Swaps in an antibody Fv directed at an HPt domain-containing protein

An arginine in a short loop between helices marks this site on an HPt domain-containing protein from Fibrisoma. The binder is an antibody Fv. All structures and changes in binding described here come from computation, not experiment.

Target sequence: MTPQNQDTQQLMTVTLQGLQGDVTTLAPQANDLIEQWNKVLGEGYDTRDDVADELYQLKRVLAEGRIAQIASSLHTLCKLTRRAADTADEDTAAQLRQLADTLDDASARIAQSR

Starting Fv: VH: QVQLVQSGAEVKKPGSSVKVSCKASGGTYSSNIFSWVRQAPGQGLEWMGWIVTDIDETNYAQKFQGRVIITADESSNTAYMELNSLKSEDTAVYYCAKYGYIRDYDTGEVYYVGLAIWGQGTMVTVSS VL: DIVLTQTPLSLPVSLGDQASISCRSSQSLTYGGGINFLHWYLQKPGQSPKLLIYKGSNRLSGVPDRFSGSGSGTDFTLKISRVEAEDLGVYFCSQDFQDSPITFGAGTKLELK

Predicted starting complex, target first:
Amino acid sequence: MTPQNQDTQQLMTVTLQGLQGDVTTLAPQANDLIEQWNKVLGEGYDTRDDVADELYQLKRVLAEGRIAQIASSLHTLCKLTRRAADTADEDTAAQLRQLADTLDDASARIAQSR
Amino acid sequence: QVQLVQSGAEVKKPGSSVKVSCKASGGTYSSNIFSWVRQAPGQGLEWMGWIVTDIDETNYAQKFQGRVIITADESSNTAYMELNSLKSEDTAVYYCAKYGYIRDYDTGEVYYVGLAIWGQGTMVTVSS
Amino acid sequence: DIVLTQTPLSLPVSLGDQASISCRSSQSLTYGGGINFLHWYLQKPGQSPKLLIYKGSNRLSGVPDRFSGSGSGTDFTLKISRVEAEDLGVYFCSQDFQDSPITFGAGTKLELK
Repeated sequence: MTPQNQDTQQLMTVTLQGLQGDVTTLAPQANDLIEQWNKVLGEGYDTRDDVADELYQLKRVLAEGRIAQIASSLHTLCKLTRRAADTADEDTAAQLRQLADTLDDASARIAQSR
Repeated sequence: QVQLVQSGAEVKKPGSSVKVSCKASGGTYSSNIFSWVRQAPGQGLEWMGWIVTDIDETNYAQKFQGRVIITADESSNTAYMELNSLKSEDTAVYYCAKYGYIRDYDTGEVYYVGLAIWGQGTMVTVSS
Repeated sequence: DIVLTQTPLSLPVSLGDQASISCRSSQSLTYGGGINFLHWYLQKPGQSPKLLIYKGSNRLSGVPDRFSGSGSGTDFTLKISRVEAEDLGVYFCSQDFQDSPITFGAGTKLELK
């Protein structure tokens, strides 16, 4: 198994843990979350520039406490993660699609918590 | 860069409904949020609500809760505002607006600023 | 809802005057290490509103430097150092604090004496 598969599992864990509570308190943890997403999605994929832009947006909306926009950013990251999965090897693609599902679920939960 | 084009003026009778469209086109990036703001003649600005189009989430100002329905068609980049049970005091110009987009070239960060992108407005006149 | 109170509601000026407009919020608009969720718009007759100042003090690209915004917390000010004819119209502040309903001040009409 590649190091990238281990990084994807850690990103899912951090994403689930970070998004369990009041997301407006997540801002102190945003840099760690963004760093782990860059590890998984930032290199080796044609989506890397779109991911970088969205991660900067997510960092900003987390810092601003904008719950609907946090949910939208997570949904966009879901779509980008699925695009990356379409070009990955079979084992990596399965993990990326699982991460995408995690992002989509988190997006829906956060949108409803408003 | 992004442009918002709204549907044309409407004249309505009390008790009826109006549905105004707002199509976004051009530009590279804008927020996934459409806001609707109205202005009665000689009056100030009144936010009615927004929709976050990709997750289909709405937020309505309390004054309009129960009378306004904001929807969107993501495939056509078009938002809609429907106002029901019209009264003469609903006579106003109805605007759609979106957050503007800024890239900070020093940090590379991308973020949204206030409502920088406005449609041309749609006059809705409610008269008996 | 967050209430924004603008003063004055009418501001008669001569061209070249300095103008100052106040916006007071019913609650703090400062969040996340000093970010101010207060914005200033100008609406000229027959036109859509135009954003001038975002997040308290930042001029949008193309806005002349005679416009400046300041303040934090609940008290914000828009200043025009030397009023020109193109600056006439109605100014309003607006807040978009977190996911609160967006609100506007009642407006300040900047007009010639």

Numbering runs sequentially along each chain. Binder residues are marked heavy or light, and unmarked residues, such as the loop arginine R66, belong to the target. Each variant is compared with the parent sequence, the best design up to that point.

Heavy V110->Y, in CDR-H3, is expected to improve binding. Both side chains rest against D53, so the larger ring may act through its neighbours: heavy E109 now packs against K59, and heavy Y112 reaches V61 and hydrogen-bonds to Q69. The heavy E74 salt bridge to K79 and the packing of light D99 on R66 are lost. The swap is kept.

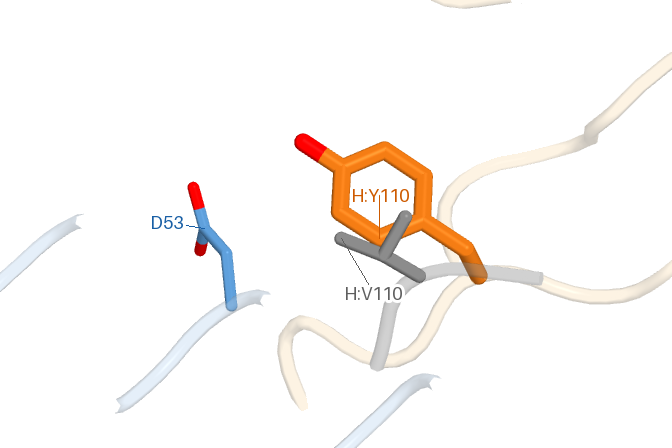
Heavy V110->Y beside D53, with the old side chain gray, the new one orange and target residues blue. Each close-up shows one of several predicted models, with close polar atoms joined by dashes; some don't hold up in repeat predictions, and the text doesn't count them.

Predicted affinity following heavy T58->R and light D99->L falls sharply, and the variant cannot be placed reliably on the target. In the parent sequence, heavy T58 (CDR-H2) binds R114 through its backbone, and light D99 (CDR-L3) hydrogen-bonds to the backbone of I67 and A68. Leucine cannot accept those bonds, and arginine may repel R114, but the effects are not separated.

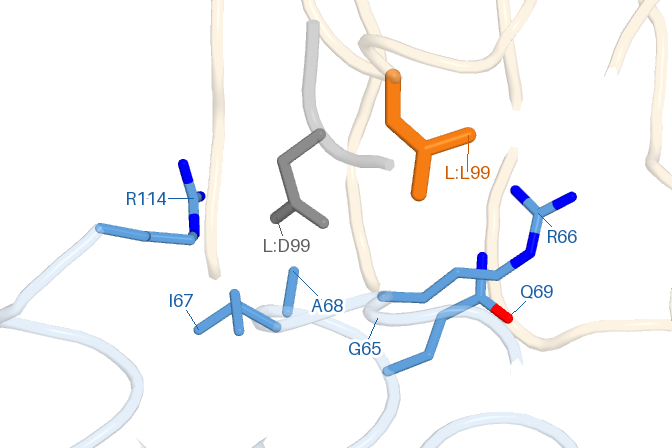
Light D99->L near R66, I67 and A68, with the variant laid onto the parent's pose.

In silico, heavy I55->G, heavy Y112->K and light Y31->N should greatly lower affinity. No dependable pose emerges. Heavy I55 (CDR-H2) had covered A71, S72 and H75, heavy Y112 had hydrogen-bonded to Q57 and Q69, and light Y31 (CDR-L1) had lain across A63, E64 and G65. Lost packing, or a lysine close to R66, could be responsible.

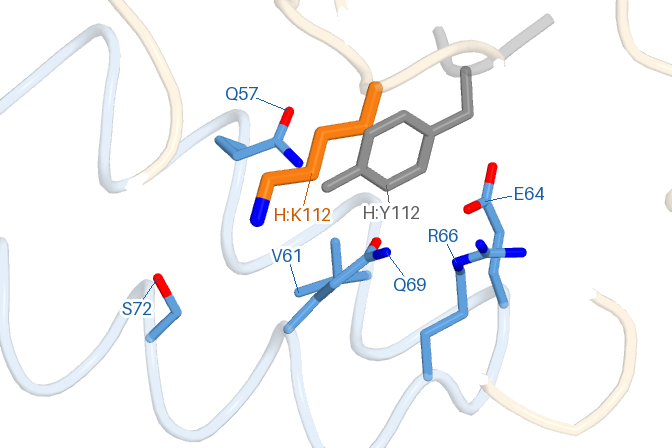
Heavy Y112->K among Q57, V61, R66 and Q69.

Heavy N32->R with heavy D54->N is expected to strengthen binding. At heavy 32 (CDR-H1), arginine retains the hydrogen bond to S72, adds T76 and forms a salt bridge with E54. At heavy 54 (CDR-H2), asparagine preserves the contacts with S72 and H75 and adds bonds to T76 and the S72 backbone, plausibly because an amide can donate as well as accept. Although heavy Y112 lets go of V61 and Q69, both swaps carry forward.

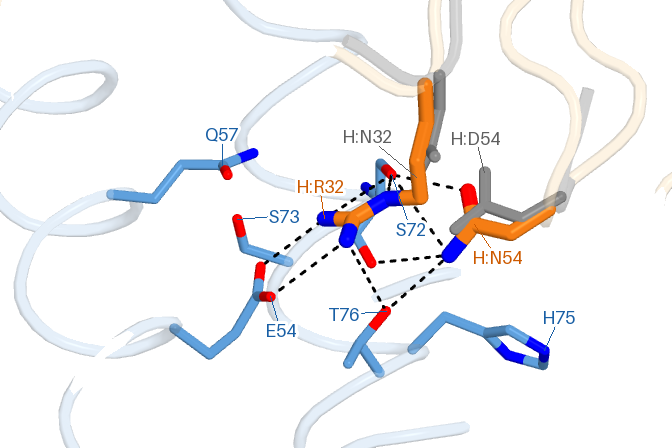
Heavy N32->R and heavy D54->N near E54, S72, H75 and T76.

With this new parent sequence as reference, computed affinity after heavy N54->R decreases steeply. The binding pose becomes uncertain. Aspartate and asparagine both fit against S72 and H75, which suggests that arginine is too long here, or that its charge is unwelcome near K79.

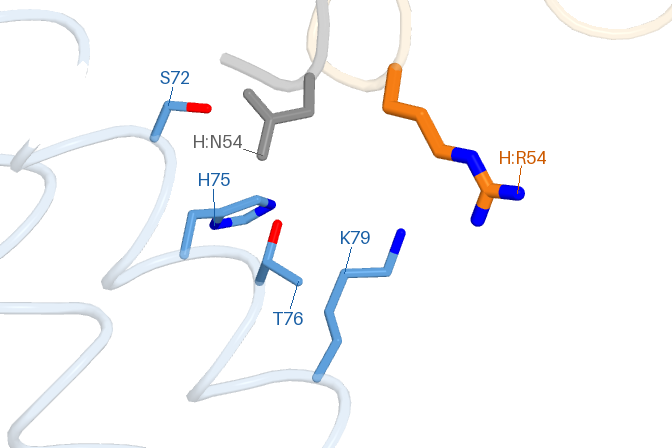
Heavy N54->R near S72, H75, T76 and K79, with the variant laid onto the parent's pose.

In silico, heavy Y29->F with heavy R32->N should reduce affinity. Neither ring at heavy 29 makes a lasting target contact, whereas asparagine at heavy 32 keeps S72 but gives up E54 and T76. The shorter reach and missing charge are the likelier cause, though this swap is not tested alone.

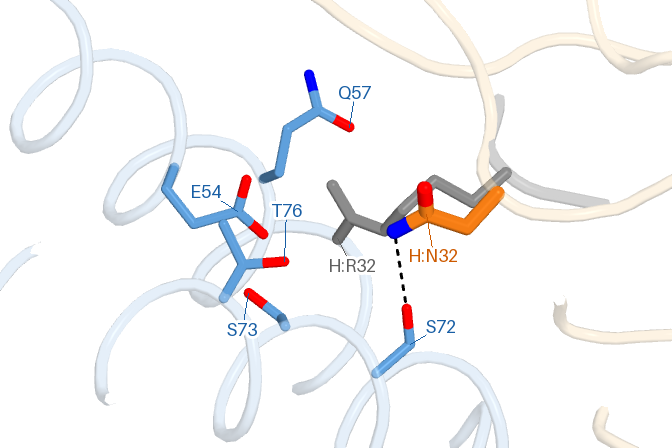
Heavy R32->N near E54, S72 and T76.

Light Q98->R, in CDR-L3, is expected to leave binding about as it is. Arginine sits against G65, as glutamine does, and adds a hydrogen bond to its backbone. Heavy Y101 gains a bond to Q57, but light D99 loses a salt bridge with R114, so the changes may cancel. The parent sequence stands.

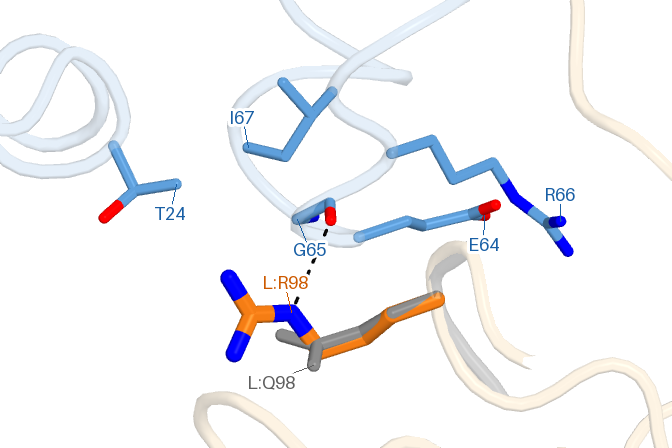
Light Q98->R beside E64, G65 and R66.

Modelled affinity following light K55->R and light D96->N drops markedly. At light 55 (CDR-L2), either base pairs with E64 and lies near the like charge of R60. At light 96 (CDR-L3), the backbone bond to R66 survives, but the neutral amide forfeits the salt bridge. Leaving R66 without this counter-charge is the more plausible explanation.

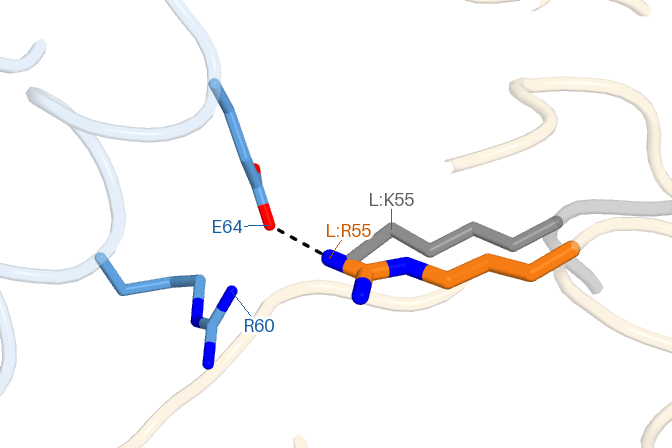
Light K55->R near R60 and E64.

In silico, heavy T58->W with light Q98->H should lower affinity. Tryptophan keeps the backbone bond to R114, while histidine stays against G65 and adds a bond to the E64 backbone. Light D99 loses its salt bridge with R114, but it also does so with light Q98->R at no net cost, so the contacts do not account for the decline.

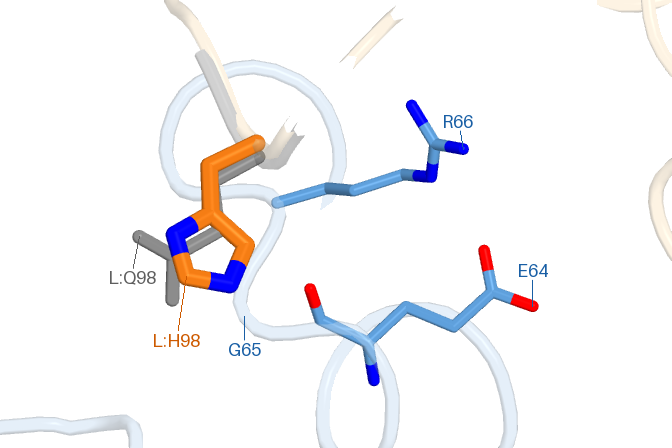
Light Q98->H beside E64, G65 and R66.

Heavy T107->S is expected to leave binding essentially unchanged. Either residue only grazes Y56, so the methyl group at this CDR-H3 position probably contributes little. Threonine stays.

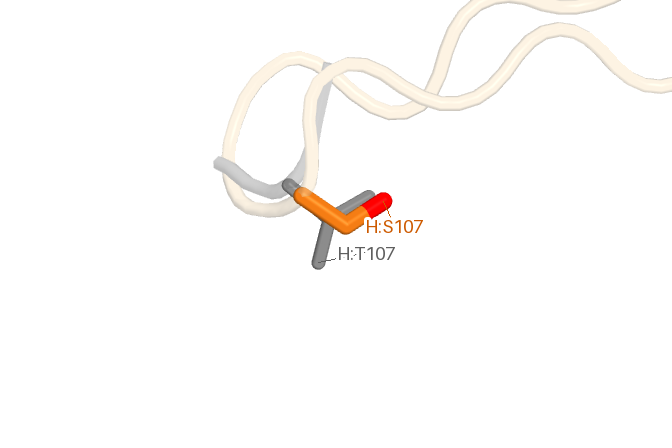
Heavy T107->S, with no target residue close enough to be drawn.

Predicted affinity following heavy Y112->I, light Q98->R and light S100->L increases. Isoleucine trades the tyrosine's contact with Q57 for packing against R60 and R66, whose aliphatic stems can suit a nonpolar partner. Light R98 again bonds to the G65 backbone, and light 100 makes no persistent contact before or after. Nearby, heavy Y99 hydrogen-bonds to R66, heavy Y110 meets Q57 and light I35 meets E64, while the bonds from heavy R32 to T76 and from the light D96 backbone to R66 disappear. Since light Q98->R is neutral alone, repacking around heavy 112 is a reasonable but unproven explanation. All three swaps enter the parent sequence.

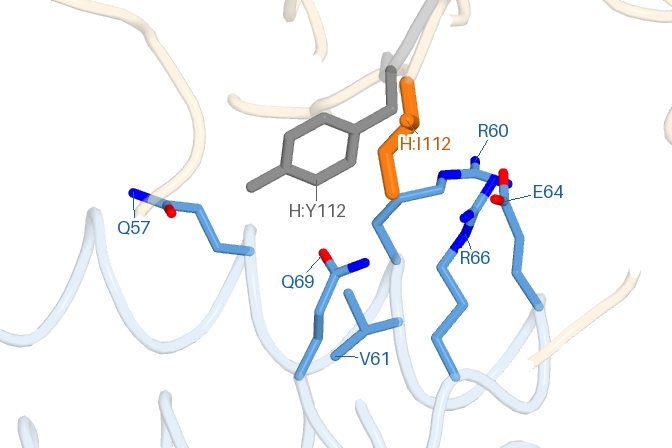
Heavy Y112->I among Q57, R60, V61 and R66.

In silico, heavy E109->Q, heavy G114->S and light R98->P should lower affinity substantially. Glutamine abandons the glutamate's salt bridge with K59 and its packing on Y56 and K59. Proline still touches G65 but no longer bonds to its backbone. Serine, in CDR-H3, gains a hydrogen bond to R66, while heavy Y99 loses its own and heavy R103 parts from D53. The broken charge pairs may outweigh the new bond.

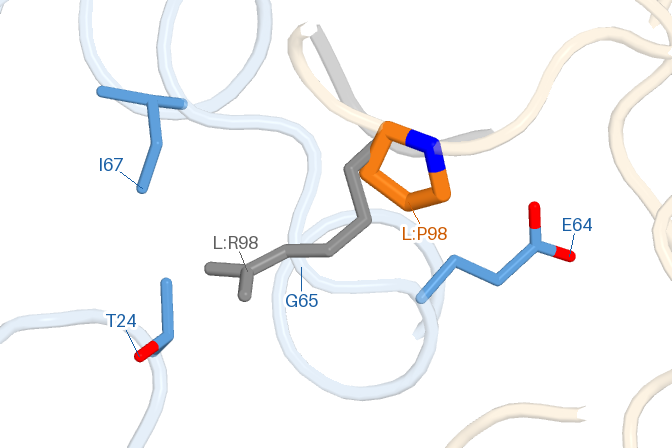
Light R98->P beside E64, G65 and I67.

Heavy Y99->R with light F37->P is expected to weaken binding severely. Heavy 99 (CDR-H3) loses its hydrogen bond to R66 and merely brushes Q69. Light 37 (CDR-L1), whose ring had packed against E64 and R66, now hardly reaches R66, and heavy I112 also leaves it. Together the swaps appear to dismantle the pocket around this arginine.

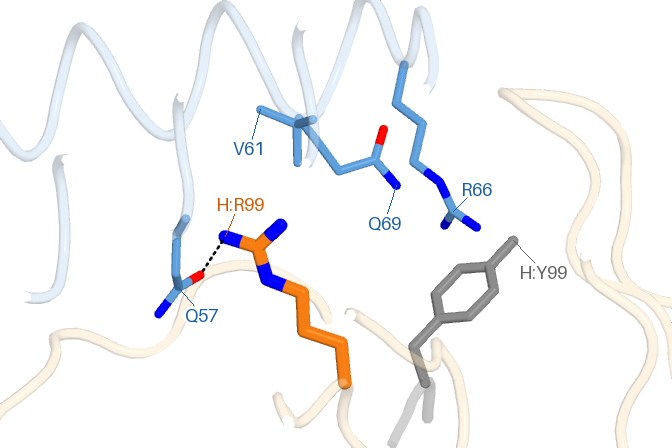
Heavy Y99->R near Q57, R66 and Q69.

Computed affinity after heavy N54->D, heavy I112->Y and light R98->Q, each a return to the starting residue, is far below that of the parent sequence. Aspartate holds S72 but loses its backbone, H75 and T76. Tyrosine exchanges R60 and R66 for Q57, V61 and Q69, and glutamine drops the G65 backbone bond. The result supports the parent's residues as a group without ranking them.

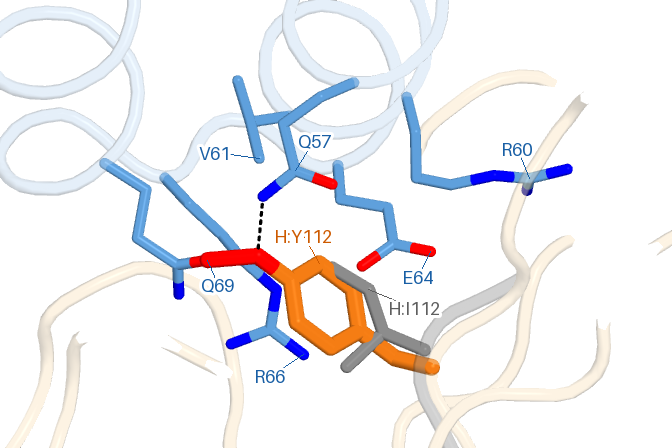
Heavy I112->Y among Q57, R60, R66 and Q69.

The best design combines heavy N32->R, D54->N, V110->Y and Y112->I with light Q98->R and S100->L. It has a confidently modelled interface and is predicted to bind far better than the starting Fv.

Final Fv: VH: QVQLVQSGAEVKKPGSSVKVSCKASGGTYSSRIFSWVRQAPGQGLEWMGWIVTNIDETNYAQKFQGRVIITADESSNTAYMELNSLKSEDTAVYYCAKYGYIRDYDTGEYYIVGLAIWGQGTMVTVSS VL: DIVLTQTPLSLPVSLGDQASISCRSSQSLTYGGGINFLHWYLQKPGQSPKLLIYKGSNRLSGVPDRFSGSGSGTDFTLKISRVEAEDLGVYFCSQDFRDLPITFGAGTKLELK

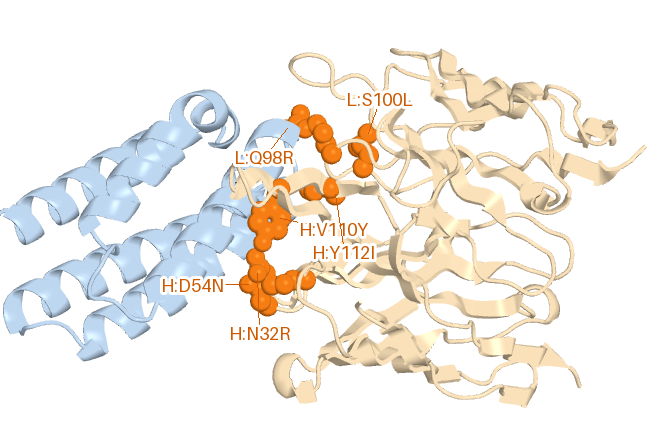
The whole final complex, with the target pale blue, the binder pale orange and side chains that differ from the start as orange spheres.

The predictions favor enclosing R66 with an acid at light 96, an aromatic ring at light 37, a hydrogen-bonding tyrosine at heavy 99 and a branched nonpolar residue at heavy 112. Light Y31 and light D99 cover the adjoining stretch, through packing and bonds to the target backbone respectively. Along the S72 helix they favor a compact amide at heavy 54 and a hydrophobic side chain at heavy 55. The helix bearing E54 and K59 suits complementary charges, arginine at heavy 32 and glutamate at heavy 109, with tyrosine at heavy 110. Heavy 107 tolerates serine and light 98 accepts glutamine or arginine.

They disfavor arginine at heavy 54 most directly. On the less specific evidence of combined swaps, they also disfavor neutralizing the interface acids, shrinking the packing residues, enlarging heavy 58, or placing positive charge beside R66 at heavy 99 or heavy 112.